Student: A lone phenylalanine sits in a loop at this N-acetyltransferase site, its only aromatic residue. What does an 81-residue minibinder need in order to fit there?

The target is: MNRGARSSSAAVNYKAEFRQALVRRGATIGANATIVCGTTIGQYAFIGAGAVVTRDVPAHALMVGAPAHRTGWMSRAGEKLGLDLVCPRTGERYREAAPGQLVLADMQR

The starting binder is: PIIYVYEVTVDGRRATIRSARPFLVDLLPDPEGGPDLLIRVGKEPKDLRPRKDAKEVVRFEKIDDPDAPPIPPDAVQIEAQ

This is the structural model for those sequences.
Amino acid sequence: MNRGARSSSAAVNYKAEFRQALVRRGATIGANATIVCGTTIGQYAFIGAGAVVTRDVPAHALMVGAPAHRTGWMSRAGEKLGLDLVCPRTGERYREAAPGQLVLADMQR
Amino acid sequence: PIIYVYEVTVDGRRATIRSARPFLVDLLPDPEGGPDLLIRVGKEPKDLRPRKDAKEVVRFEKIDDPDAPPIPPDAVQIEAQ
């Protein structure tokens, strides 16, 4: 009668009933990719076509497969980075500031 | 099967989002450029409320598509243009 609607607790109305996926700016999602709720797709990540993402995706990560795994890094220009972590289109350099964390590198002298 | 579909536009680019359940897409403010997309999936349409800090709130379209592939109820499918 007045059960769930009357309870109106956060568990019933908001937290327990909602599942979320967050796609940060600049991320690219390939055709028919599946994103499991409870995950965040980091900025400028690239999710390959048909991939199934089951865990958080680091910024700039290139993710493929089901379950998806990181096979590389992407520039903010949408280009795959090589081992030198330099965007082949823009020349911008990146560095891994911590394991799994790619950031733009400062201009070096 | 019954699926829920919405086409959202972010910075002039279109994305199609599909789910086995009703959902909202909140376009959240981004201090460094284009917005983040927060996709919130509910049991029923009445369980979904817009966030007050969303720049734009979009709604789904309910479609009976017999050819649609199954979508897990705890996942969404996304195709960006």

Tutor: Every structure and outcome here comes from prediction, with nothing measured. Two binder strands pair with the target, backbone to backbone: binder L37, I39 and V41 with target V23, A21 and R19, and binder V76 and I78 with target I35 and A33. The phenylalanine is target F18.

Student: What does the binder substitution R40->T do?

Tutor: It scores far above the start and becomes the incumbent, the best design so far and the base for further substitutions. On this strand, arginine rests against target Q20. Threonine keeps that contact, hydrogen-bonds to Q20 and also meets F18. Its branched shape suits strands, which may help, as may the easing of a like-charge encounter between binder R21 and target R19.

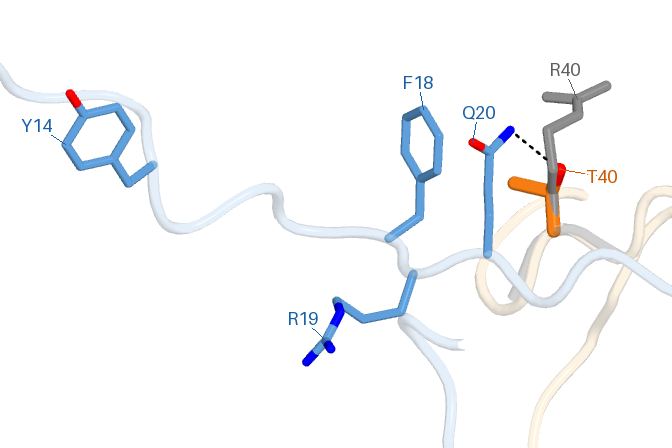
R40->T near target F18, R19 and Q20, with the old side chain gray, the new one orange and target residues blue. In every panel, a dashed line is a polar contact in that particular model; the text counts only contacts that most of the models share.

Student: How about R21->Q with L38->K?

Tutor: That design scores below the incumbent. Loop position 21 only grazes the target either way. On the strand, L38 lies against target Q20 and L22, while lysine keeps only Q20. Lost hydrophobic contact is the likelier cause, though the substitutions aren't separated.

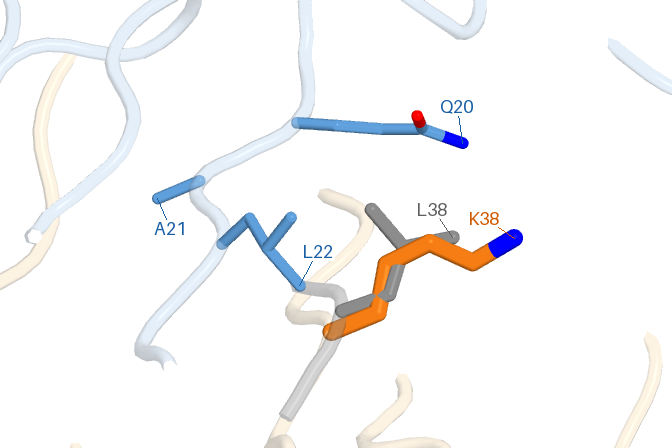
L38->K near target Q20 and L22, with the old binder laid onto the new pose.

Student: And L37->N with V41->L?

Tutor: It falls far below. Both original strand residues make backbone hydrogen bonds, to target V23 and R19, and the variant cannot be placed reliably. Asparagine and leucine favor strands less than the residues they replace, so the pairing may suffer.

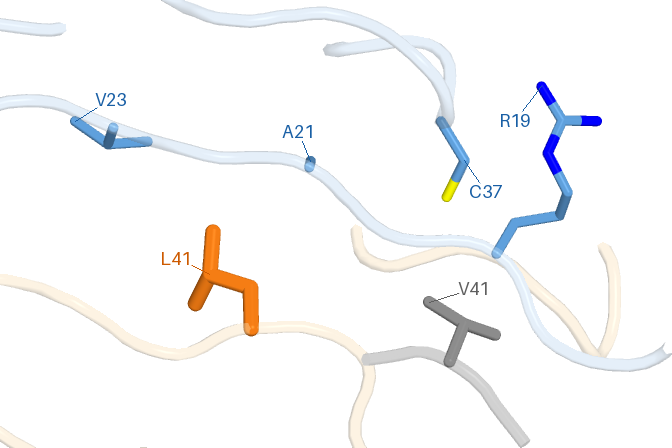
V41->L near target R19, A21 and C37, with the variant laid onto the earlier pose.

Student: What happens with R13->S and I39->L?

Tutor: The pair scores below the incumbent. R13, on another binder strand, hydrogen-bonds to the backbone of target A27, whereas serine makes no lasting contact. Leucine retains the backbone bond from position 39 to target A21, and binder V76 gains contact with target I35. Either the lost bond or leucine's different shape could be responsible.

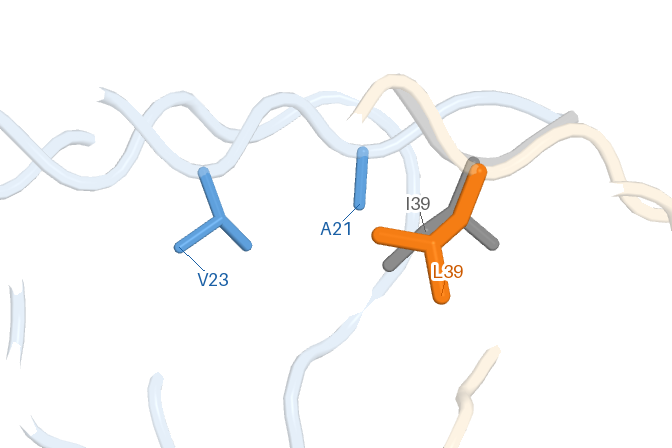
I39->L beside target A21 and V23.

Student: What about I39->W with V76->Y?

Tutor: This lands far below the incumbent. The original residues pair with target A21 and I35, one from each binder strand, but the variant has no dependable placement. Large rings may crowd the strands apart, though neither can be blamed individually.

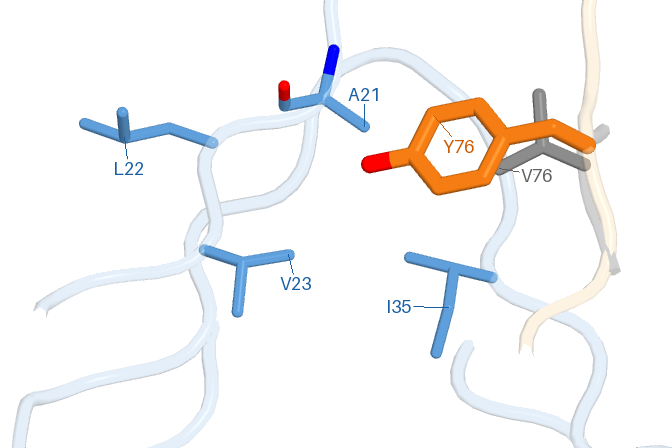
V76->Y near target A21, V23 and I35, with the variant laid onto the earlier pose.

Student: And I39->G with T40->E?

Tutor: Far below as well. I39 pairs with target A21 and T40 engages F18 and Q20, while the variant's position is too uncertain to assign contacts. Glycine may loosen the strand, and glutamate may fit poorly where the shorter threonine sits.

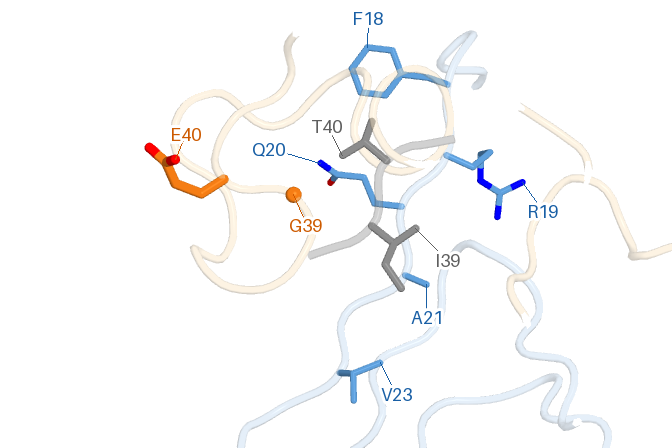
I39->G and T40->E near target F18, Q20 and A21, with the variant laid onto the earlier pose.

Student: How do G42->A and A80->F fare?

Tutor: They score above the incumbent, and both carry forward. Loop residue G42 only brushes target F18, while alanine's methyl settles against it. At strand position 80, phenylalanine keeps alanine's backbone bond and packing with target I29 and adds T28. Binder Q77 also gains packing and a hydrogen bond with target T34. Either substitution could help by covering more surface.

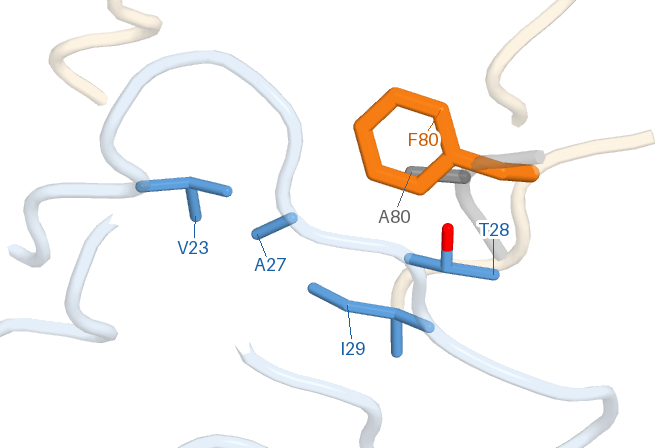
A80->F among target V23, T28 and I29.

Student: What of P35->Y with F60->G?

Tutor: This design scores above the incumbent and replaces it. P35, on the first pairing strand, skims target R25, and tyrosine skims both R24 and R25. Loop position 60 has no stable target contact before or after, and binder Q77 loses its packing against target T34. These contacts don't explain the gain.

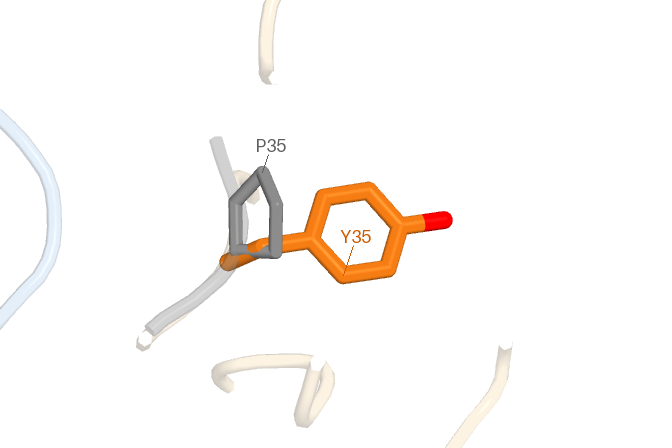
P35->Y, with no target residue near enough to draw.

Student: And R13->F with I78->S?

Tutor: The result is below the incumbent. R13 here hydrogen-bonds to target A27 and T28, which phenylalanine cannot do. Serine keeps the backbone bond from strand position 78 to target A33 but gives up isoleucine's contact with I29 and I35. Binder F80 also loses target T28, while Q77 regains packing against T34. Uncovering the two target isoleucines is a plausible cost.

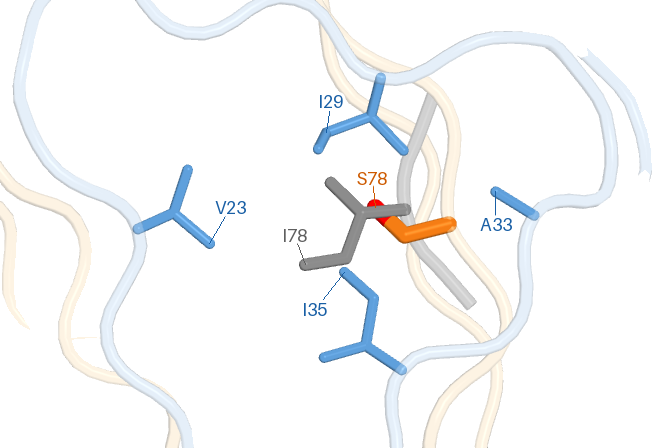
I78->S near target I29, A33 and I35.

Student: What does L38->M do?

Tutor: It scores about level, so the incumbent stays. Methionine covers target Q20 and L22 as leucine does. Given that lysine loses L22, this suggests a preference for hydrophobic side chains here.

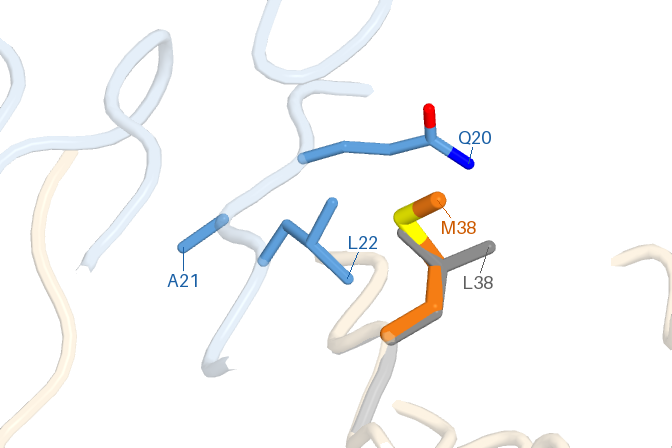
L38->M beside target Q20 and L22.

Student: And E32->D?

Tutor: Essentially a tie, and E32 stays. This loop glutamate forms a salt bridge with target R25, which the shorter aspartate hardly reaches. The bridge seems dispensable, perhaps because binder D30 also pairs with R25.

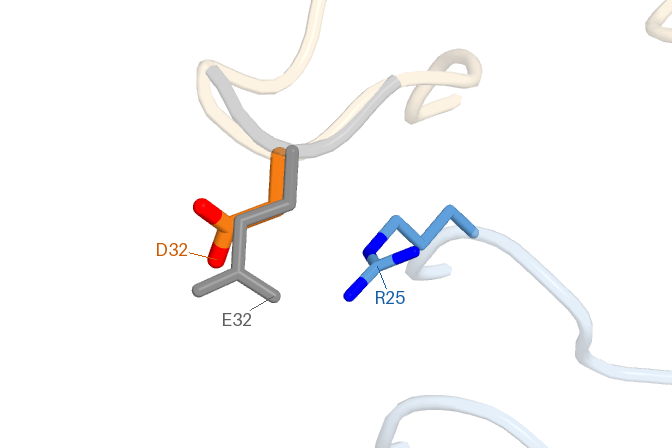
E32->D beside target R25.

Student: How about I78->W with F80->Y?

Tutor: Together they score below the incumbent. Tryptophan keeps isoleucine's contacts and adds a backbone bond to target N32. F80 lies against target V23, T28 and I29, but tyrosine shifts to G30 and A31, while hydrogen-bonding to the I29 backbone. Binder R13 loses its hydrogen bonds, and binder E79 leaves target A31. The extra bulk may displace this end of the strand.

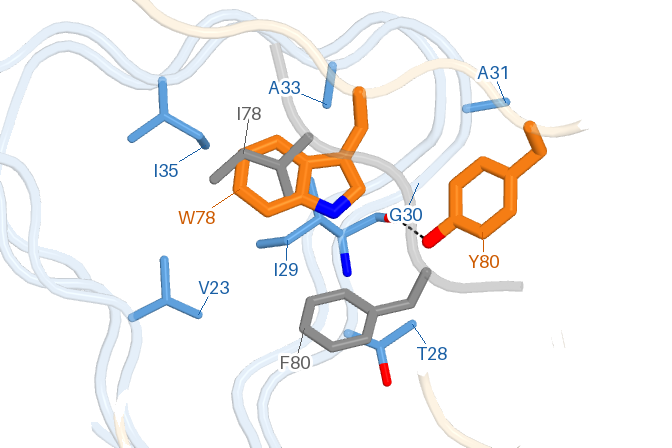
I78->W and F80->Y near target I29, G30, A31 and I35.

Student: What about V76->I?

Tutor: It comes out about even and isn't kept. Isoleucine preserves the backbone bond to target I35 and adds side-chain contact there, but binder I78 loses its own contact with I35. The two effects may cancel.

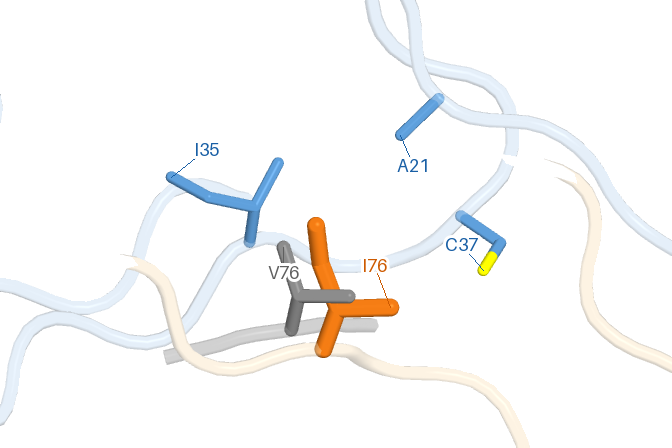
V76->I near target A21, I35 and C37.

Student: And A68->G?

Tutor: There is no real change, so the incumbent stands. Neither residue holds a target contact from this loop, which probably explains the indifference.

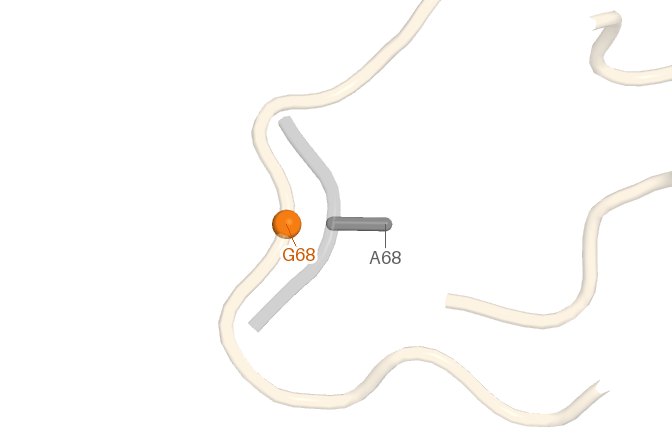
A68->G, with no target residue near enough to draw.

Student: How do E32->Q and I39->F compare?

Tutor: They score below the incumbent. Glutamine trades the salt bridge with target R25 for a hydrogen bond. Phenylalanine keeps the backbone bond to target A21 and reaches V23, but binder R13 loses its bond to target A27. Since aspartate at 32 gives up the bridge without apparent cost, the ring at 39 is the stronger suspect.

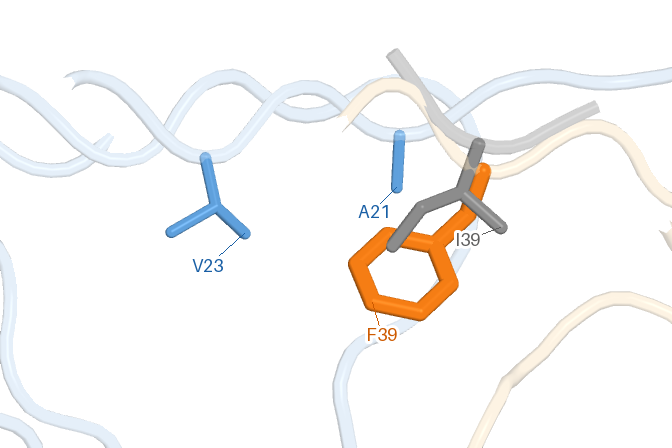
I39->F beside target A21 and V23.

Student: And R13->Y with F80->L?

Tutor: That design roughly matches the incumbent, which stays. Tyrosine loses arginine's bonds to target A27 and T28. Leucine keeps the backbone bond and packing with target I29 but drops V23 and T28, while binder Q77 picks up target N32. So neither R13 nor a ring at 80 seems essential, which points toward I39->L and I78->S in the earlier designs that also replace R13.

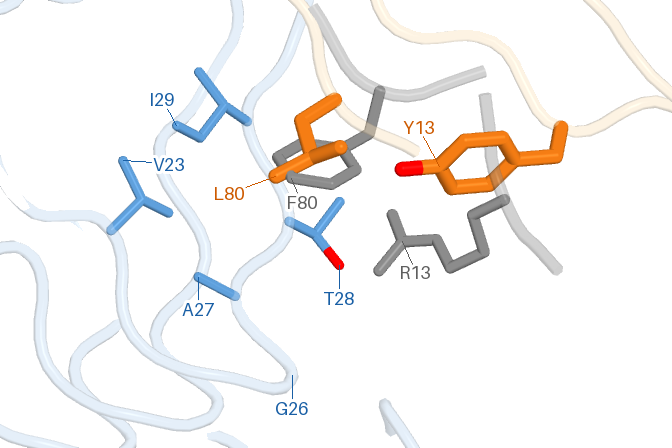
F80->L and R13->Y near target V23, A27, T28 and I29.

Student: Which design is best overall?

Tutor: The one carrying R40->T, G42->A, A80->F, P35->Y and F60->G. It scores far above the start, and its interface is predicted with confidence.

Its sequence is: PIIYVYEVTVDGRRATIRSARPFLVDLLPDPEGGYDLLITVAKEPKDLRPRKDAKEVVRGEKIDDPDAPPIPPDAVQIEFQ

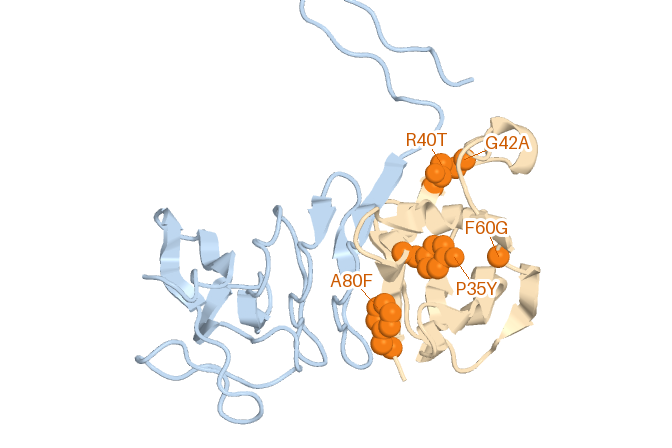
The final complex, with the target pale blue, the binder pale orange and side chains that differ from the start as orange spheres.

Student: So what does this target want from a binder?

Tutor: The predictions favor two strands paired with the target's backbone, through binder positions 37, 39 and 41 on one and 76, 78 and 80 on the other. The clearest side-chain preference is threonine over arginine at 40, against target F18 and Q20, the only gain traced to a single substitution.

They also favor leucine or methionine at 38 over target L22, isoleucine at 39 and 78, and valine or isoleucine at 76. Alanine at 42 beside target F18 and phenylalanine or leucine at 80 against target I29 look suitable, as does keeping L37 and V41, though that evidence comes from paired substitutions. Binder D30 and D36 supply acids for target R25 and R24, while the bridge from E32 appears optional.

The things to avoid, again judging from pairs, are bulky rings at 39, 76 and 78, residues that favor strands poorly at 37 and 39, and polar replacements at 38 and 78 that leave the target's hydrophobic side chains uncovered.